Client: A tyrosine on a helix, with an alanine and a glycine for neighbours, marks the site on my target, the CRISPR-associated endoribonuclease Cas2 from Actinomycetes.

The target is: MATLTVIAAYDVREDDRRARLAALLQAYGDRVQKSVFVMMLEEEELEELRGHVGRIIDPKTDSFLVYRQCSPCWDKQLTVGQARTPSPVRYWAVF

My starting antibody Fv is: VH: QVQLVQSGAEVKKPGASVKVSCKASGYTGYPSLMHWVRQAPGQGLEWMGYIATNIRHKKYAQNFQDRVTMTRDTSISTAYMELSRLRSDDTAVYYCARMEISVYTNEQKEYWGQGTTVTVSS VL: DIVMSQSPSSLSASVGDRVTITCKSSQSLYDDDYDDYLLAWYQQKPGKSPKLLIYWASNRASGVPDRFSGSGSGTDFTLTISSLQPEDFATYYCQQQDNYHTFGQGTKLEIK

Modelled complex:
Amino acid sequence: MATLTVIAAYDVREDDRRARLAALLQAYGDRVQKSVFVMMLEEEELEELRGHVGRIIDPKTDSFLVYRQCSPCWDKQLTVGQARTPSPVRYWAVF
Amino acid sequence: QVQLVQSGAEVKKPGASVKVSCKASGYTGYPSLMHWVRQAPGQGLEWMGYIATNIRHKKYAQNFQDRVTMTRDTSISTAYMELSRLRSDDTAVYYCARMEISVYTNEQKEYWGQGTTVTVSS
Amino acid sequence: DIVMSQSPSSLSASVGDRVTITCKSSQSLYDDDYDDYLLAWYQQKPGKSPKLLIYWASNRASGVPDRFSGSGSGTDFTLTISSLQPEDFATYYCQQQDNYHTFGQGTKLEIK
């Protein structure tokens, strides 16, 4: 199964929903900027995430954007300033 | 109600590895993080890392990065922490802990395992 | 990593006393998503697993007596026990929950 780099960005104004969304996203990946997470997901895991997000957000006031990034495209990223790249976890090297 | 039950005490020699298990009952299927925390005799709590319950996302404390491996088997609701190249100062009680926010109350809830004593001695 | 410093390292007090334990972080623990500080306080009795007392700097966990309160902002945080009880003999830890989840070194509270 191909793993996709997934970038999620959100705008959730209500404090309780925003905290729950952040807690959910921390189980899936790492924050890289304010309201931006990066995750390494298979398609099925992304669909699972969408379900959980749908139970948290209010579609009338909140937004949740997902961008799927191929691995070679992710390797060409540019960062400036305080943006952080997720720290590598060595589990890819141990199978 | 979530309960965390850890594997039994271990005695190891320096240089060996130890693998501690943490079995959860009452799993909801909701994604969360299983943390591992240790405590050497007479010392404070030391966070080792976490692994997500549903996917492979994990993060290790930097001082354990080269020696710790955290895994899980979702089919039996069990998380594992393996520490390699053991030293005498790895003698400690090792805890698993699950912390989550209630989807209805926005309260932080916590569940701790009973702890697993690992003794490293020659 | 964020370094956490607790003071005092140990403390003796009598039943009924007001007790204050402080915790300082090497950087702000404010989180925009929580609109709060990601700082928790734990109680641990000998031979037992830690127990959550306070989350997000000031929120009392379920089942925790009213005499426990947390306060603070930025990098400076305080746990207060307003009227010390015999069962409060324990070691207390702060923990930052922003990144890498480090604990303070602990404060041992002894009852006179």

Consultant: Every structure and binding effect here is computed, not measured. Numbering runs sequentially along each chain. Antibody residues carry VH or VL, and the others belong to Cas2. The VH loops surround the helix bearing Ala23, Leu24, Ala27 and that tyrosine, Tyr28, while the acidic CDR-L1 faces Arg18, Arg31 and Lys34.

Client: Is predicted binding lower or higher after VH I55W with VL D33W?

Consultant: Much lower. VH Ile55 rests against Tyr28 and Glu45, while VL Asp33 hydrogen-bonds to Tyr10 and forms a salt bridge with Arg31. Tryptophan adds bulk at both places and removes that negative charge. The mutant cannot be placed reliably, and either mutation could be responsible.

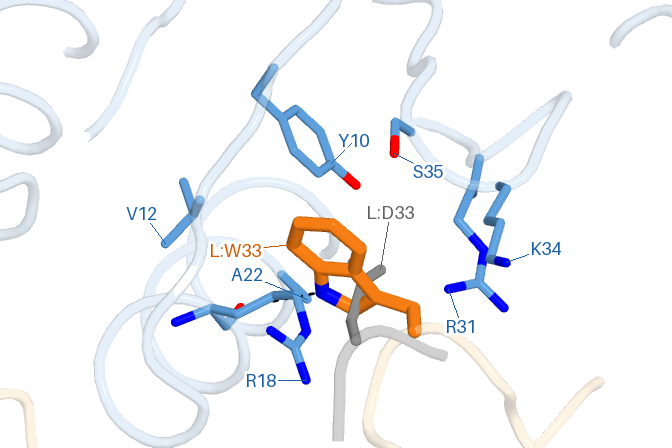
VL D33W is shown near Tyr10, Arg18 and Arg31, with the old side chain gray, the new one orange and target residues blue. The close-ups each come from a single predicted structure, whose polar contacts are dashed; the discussion ignores those that don't recur across predictions.

Client: Does combining VH G29Y, P31S, L33R and I101L strengthen the hold on Cas2?

Consultant: No, predicted binding gets weaker. VH Gly29 only grazes His52, but VH Pro31, Leu33 and Ile101 cover a largely nonpolar surface including Ala23, Leu24, Ala27 and Tyr28. Serine and arginine may suit it poorly, though with four mutations and no dependable pose, that is conjecture.

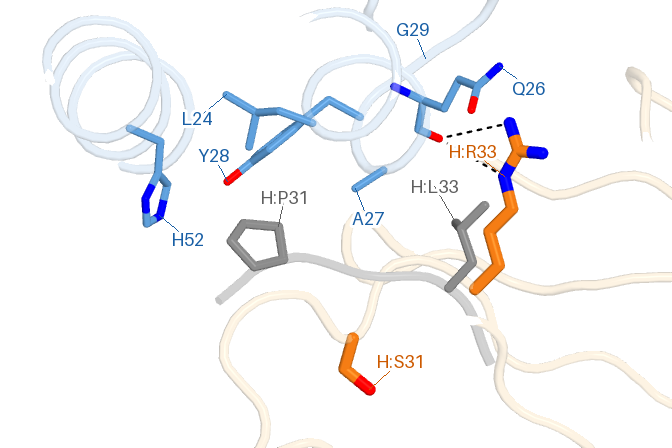
VH L33R and P31S are shown with target Leu24, Gln26, Ala27, Tyr28 and His52.

Client: Does the VH N106K mutant outperform the current lead?

Consultant: No, they are predicted to perform alike. Lysine trades the asparagine's hydrogen bond to Asp16 for a salt bridge and reaches Ala19, while VH Leu33 loses Gln26. The cost of drawing charges out of water may cancel the gain.

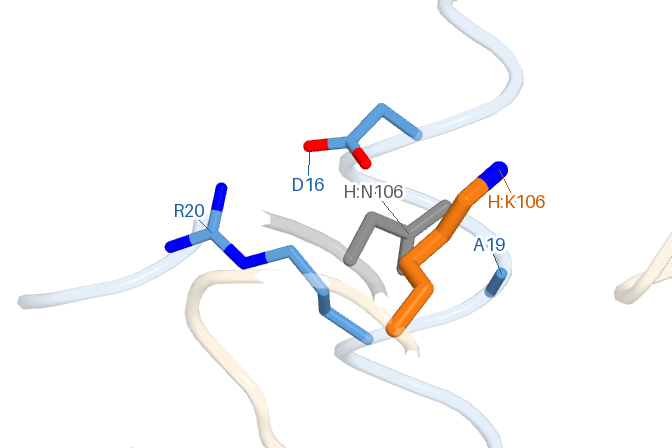
VH N106K is shown with target Asp16, Ala19 and Arg20.

Client: Could you say whether the antibody attaches better after VH N106Y?

Consultant: No, it is expected to attach about as before. Tyrosine lies against Ala19 and gives up Asp16, while the contacts of VH Leu33 with Gln26 and VL Tyr34 with Ala22 disappear. The hydrogen bond to Asp16 therefore looks dispensable.

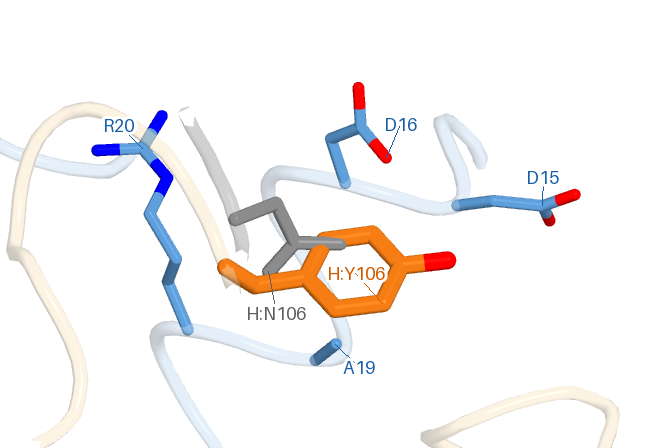
VH N106Y is shown with target Asp15, Asp16, Ala19 and Arg20.

Client: Does VH V103L with VL D32S reduce affinity?

Consultant: No, predicted affinity increases, and this becomes the current lead. VH Val103 leans on Arg20. The longer leucine reaches His52, Arg55 and Ile56 on another helix, and its backbone hydrogen-bonds to Arg20. VL Ser32 loses the aspartate's salt bridge to Lys34 but keeps the backbone bond to Arg18. The leucine's added packing is the likelier cause, though neither mutation appears alone.

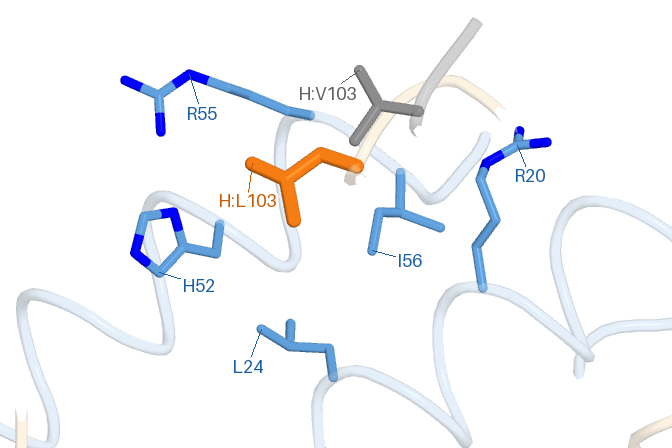
VH V103L is shown with target Arg20, Leu24, His52, Arg55 and Ile56.

Client: So if I introduce VH N54P, does binding go down?

Consultant: No, computed binding goes up, and the proline is kept. It sacrifices the asparagine's hydrogen bond to Tyr28 and only brushes Glu48, while VH His57 loses its bond to the Gln26 backbone. In exchange, VH Ala52 meets Ala27, VH Asn106 meets Arg20, and VL Asp33 hydrogen-bonds to Ser35. Proline restricts the backbone, so it may hold CDR-H2 in a shape that seats the whole Fv better.

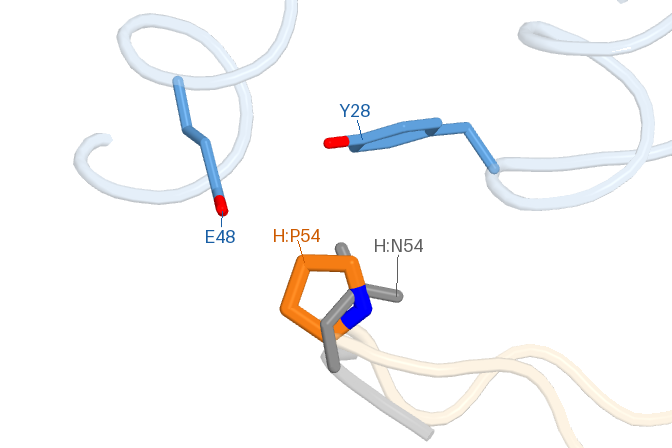
VH N54P is shown with target Tyr28 and Glu48.

Client: Is binding lower or higher after VH I55V?

Consultant: Neither; the prediction is essentially the same, so the current lead stays. Valine touches Tyr28 and Glu45 as isoleucine does, and VH His57 regains its bond to Gln26. Isoleucine's extra carbon seems unnecessary.

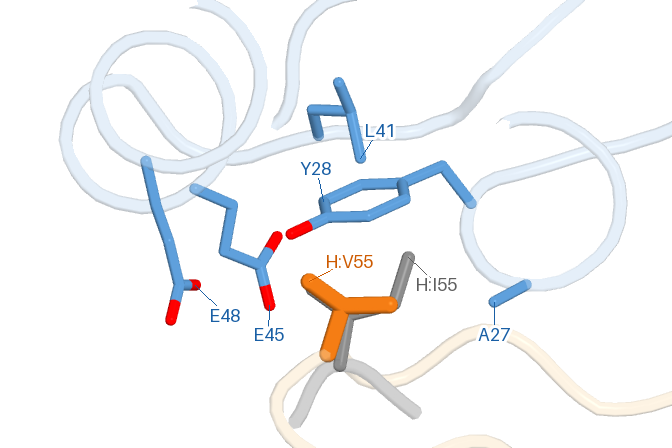
VH I55V is shown with target Tyr28, Leu41, Glu45 and Glu48.

Client: Does VH I101T with VH T105I strengthen the hold?

Consultant: No, modelled binding gets weaker. VH Ile101 covers Ala23, Leu24 and Ala27, whereas the smaller, polar threonine scarcely reaches Ala23. VH Ile105 loses its predecessor's faint contact with Arg20. VH Pro31 gains Tyr28, but VH Leu103 slips off His52 and Arg55, and VH Asn106 packs less against Asp16. Lost hydrophobic cover is a plausible cause, though the two mutations cannot be separated.

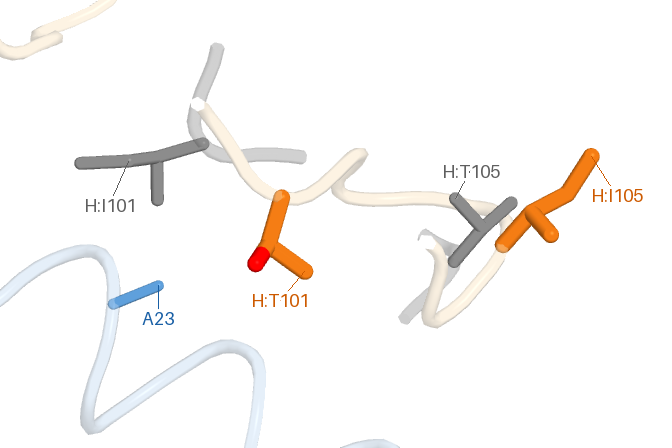
VH I101T and T105I are shown with target Ala23, the old binder laid onto the new pose.

Client: Does the mutant with VH S102W and L103S outperform the current lead?

Consultant: No, it is predicted to underperform. VH Ser103 keeps the backbone bond to Arg20 but abandons His52, Arg55 and Ile56. VH Ile101 also loses Leu24, and VH Asn106 loses Asp16. The tryptophan settles against Arg20, which VH Ser102 only skims, and CDR-H1 gains contacts with Tyr28 and His52. Those gains apparently fall short, which fits a need for leucine's nonpolar reach without proving it.

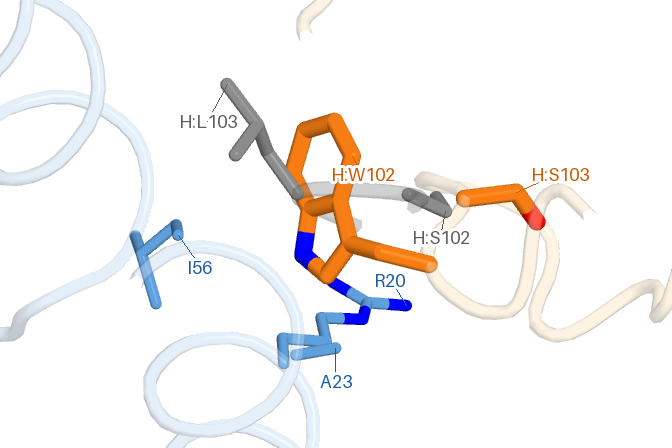
VH L103S and S102W are shown with target Arg20, Ala23 and Ile56, the old binder laid onto the new pose.

Client: Could you say whether it attaches better after VL N99F?

Consultant: No, about as before in the prediction. Phenylalanine keeps the asparagine's contact with Arg84 and adds Asp30, but these charged neighbours probably offer a ring little hydrophobic reward.

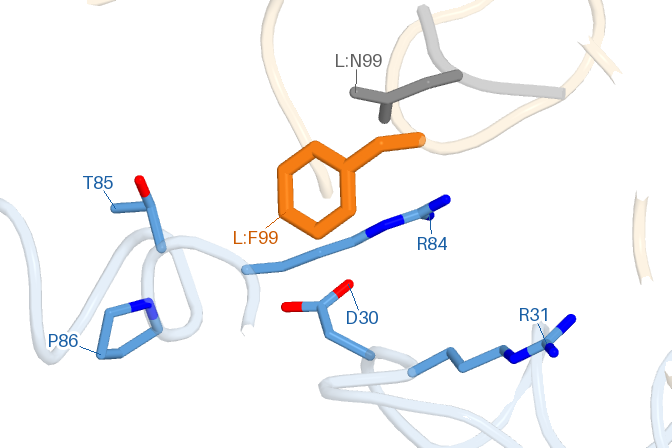
VL N99F is shown with target Asp30, Arg31 and Arg84.

Client: Does VH A52S reduce affinity?

Consultant: No, computed affinity increases, and the serine joins the current lead. It still sits against Ala27 and now hydrogen-bonds to that residue's backbone. A hydroxyl adds little bulk, which probably suits this close approach to the helix. The gain comes despite lost hydrogen bonds from VH Asn106 to Asp16 and from VL Asp33 to Ser35.

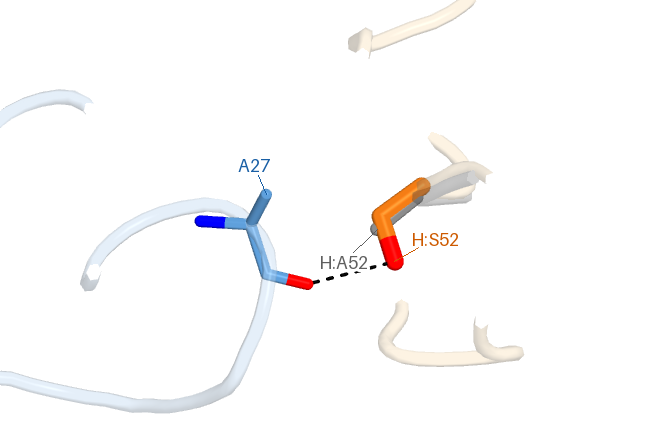
VH A52S is shown with target Ala27.

Client: So if I introduce VH I55V with VL D35N, D98Y and H101Y, does binding go down?

Consultant: No, predicted binding goes up, and all four carry forward. VL Asp35 puts a negative charge beside Asp15, and asparagine replaces that likely repulsion with a hydrogen bond. VL Tyr101 packs against and hydrogen-bonds to Gln26, which the histidine hardly reaches. VL Tyr98 grazes Arg31 as the aspartate does, and VH Val55, neutral by itself earlier, keeps Tyr28 and Glu45. VL D35N and H101Y are thus the likeliest contributors, though neither is isolated.

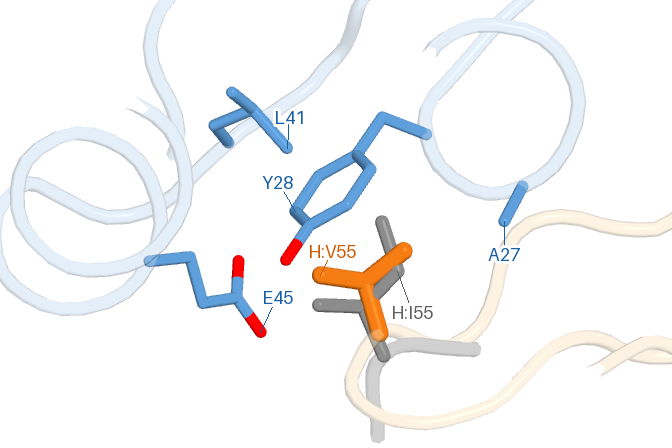
VH I55V is shown with target Ala27, Tyr28, Leu41 and Glu45.

Client: Is binding lower or higher after VH P31R with VL S32K, Y34F and Y98H?

Consultant: Far lower in the prediction, with no trustworthy pose. In the current lead, VH Pro31 nestles against Leu24 and His52, where arginine may be too large. VL Ser32 bonds through its backbone to Arg18, which could repel lysine. VL Tyr34 covers Ala19 and Ala22, and VL Tyr98 lies at the edge of Arg31. Any of the four could contribute.

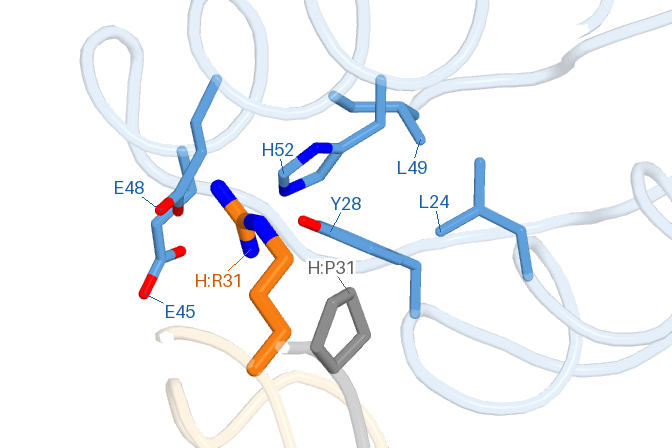
VH P31R is shown with target Leu24, Tyr28, Glu48 and His52, the mutant laid onto the earlier design's pose.

Client: Does VL Y100G strengthen the hold?

Consultant: No, modelled binding stays roughly where it is, and the tyrosine remains. Neither residue makes lasting contact with Cas2. The salt bridge from VH Lys59 to Asp30 disappears without evident cost.

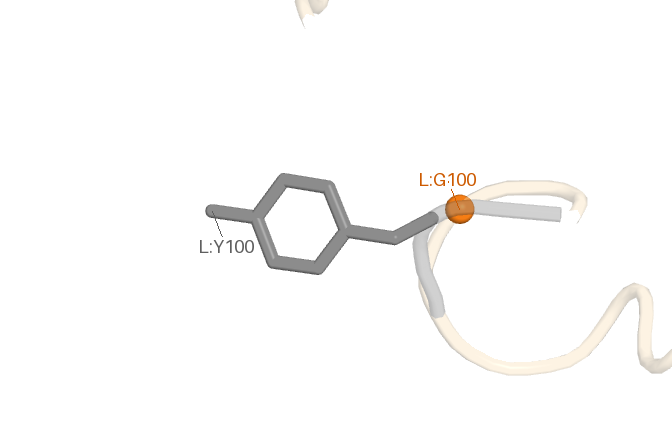
VL Y100G is shown with no target residue close enough to draw.

Client: Does the VH T105S mutant outperform the current lead?

Consultant: No, they are expected to perform alike. Both small hydroxyl residues merely skim Arg20. Next door, VH Asn106 gains a hydrogen bond to Asp16 while losing its packing there and its bond to Arg20, apparently an even trade.

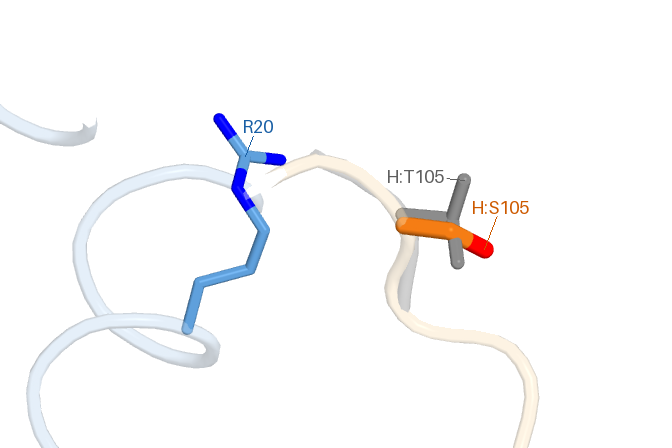
VH T105S is shown with target Arg20.

Client: Could you say whether it attaches better after VH K109I with VL Y98L?

Consultant: No, predicted attachment is about as before. VH position 109 has no stable contact either way, and VL Leu98 only brushes Arg31, like the tyrosine. VH Asn106 gains a bond to Asp16, while VH Lys59 loses Asp30 and VL Tyr34 loses Ala22. Neither mutation is kept.

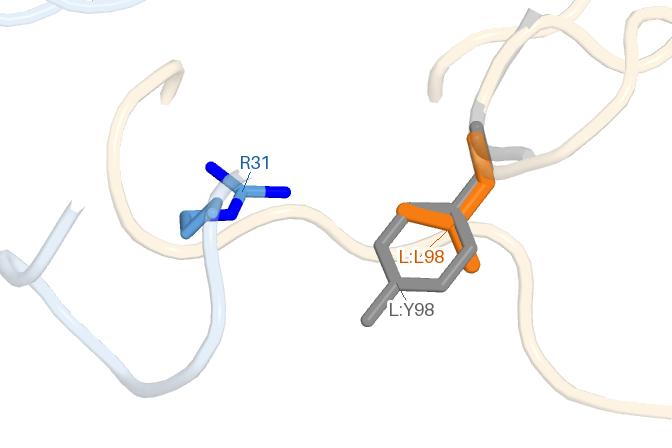
VL Y98L is shown with target Arg31.

Client: Which design comes out best overall?

Consultant: The one carrying VH A52S, N54P, I55V and V103L with VL D32S, D35N, D98Y and H101Y. It is predicted to bind far better than the starting Fv, and its interface is modelled with confidence.

Its sequence is: VH: QVQLVQSGAEVKKPGASVKVSCKASGYTGYPSLMHWVRQAPGQGLEWMGYISTPVRHKKYAQNFQDRVTMTRDTSISTAYMELSRLRSDDTAVYYCARMEISLYTNEQKEYWGQGTTVTVSS VL: DIVMSQSPSSLSASVGDRVTITCKSSQSLYDSDYNDYLLAWYQQKPGKSPKLLIYWASNRASGVPDRFSGSGSGTDFTLTISSLQPEDFATYYCQQQYNYYTFGQGTKLEIK

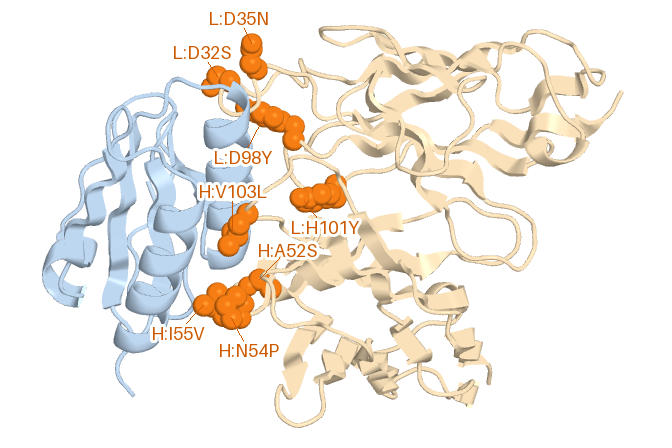
The whole final complex is shown with the target pale blue, the binder pale orange and side chains that differ from the start as orange spheres.

Client: What does this target want from a binder?

Consultant: The predictions favor nonpolar cover on its helices: VH Pro31 against Leu24 and His52, VH Leu33 over Ala27, VH Ile101 on Ala23 and Leu24, and VH Leu103 reaching His52, Arg55 and Ile56. Around Tyr28, they favor proline at VH 54, valine or isoleucine at VH 55, and a small hydroxyl at VH 52 to bond with the Ala27 backbone.

On the polar side, they appear to favor matching the local charge. VL Asp31 and Asp33 pair with Arg31, neutral VL Asn35 sits beside Asp15, and VL Tyr101 reaches Gln26. The substitutions at VH 106, VL 99 and VL 100 make little difference.

They disfavor combinations that put small polar residues at VH 101 or 103, replace VH Pro31, or crowd CDR-L1 with tryptophan or lysine. Each of those warnings rests on mutations made together, so it applies more firmly to the combination than to any single position.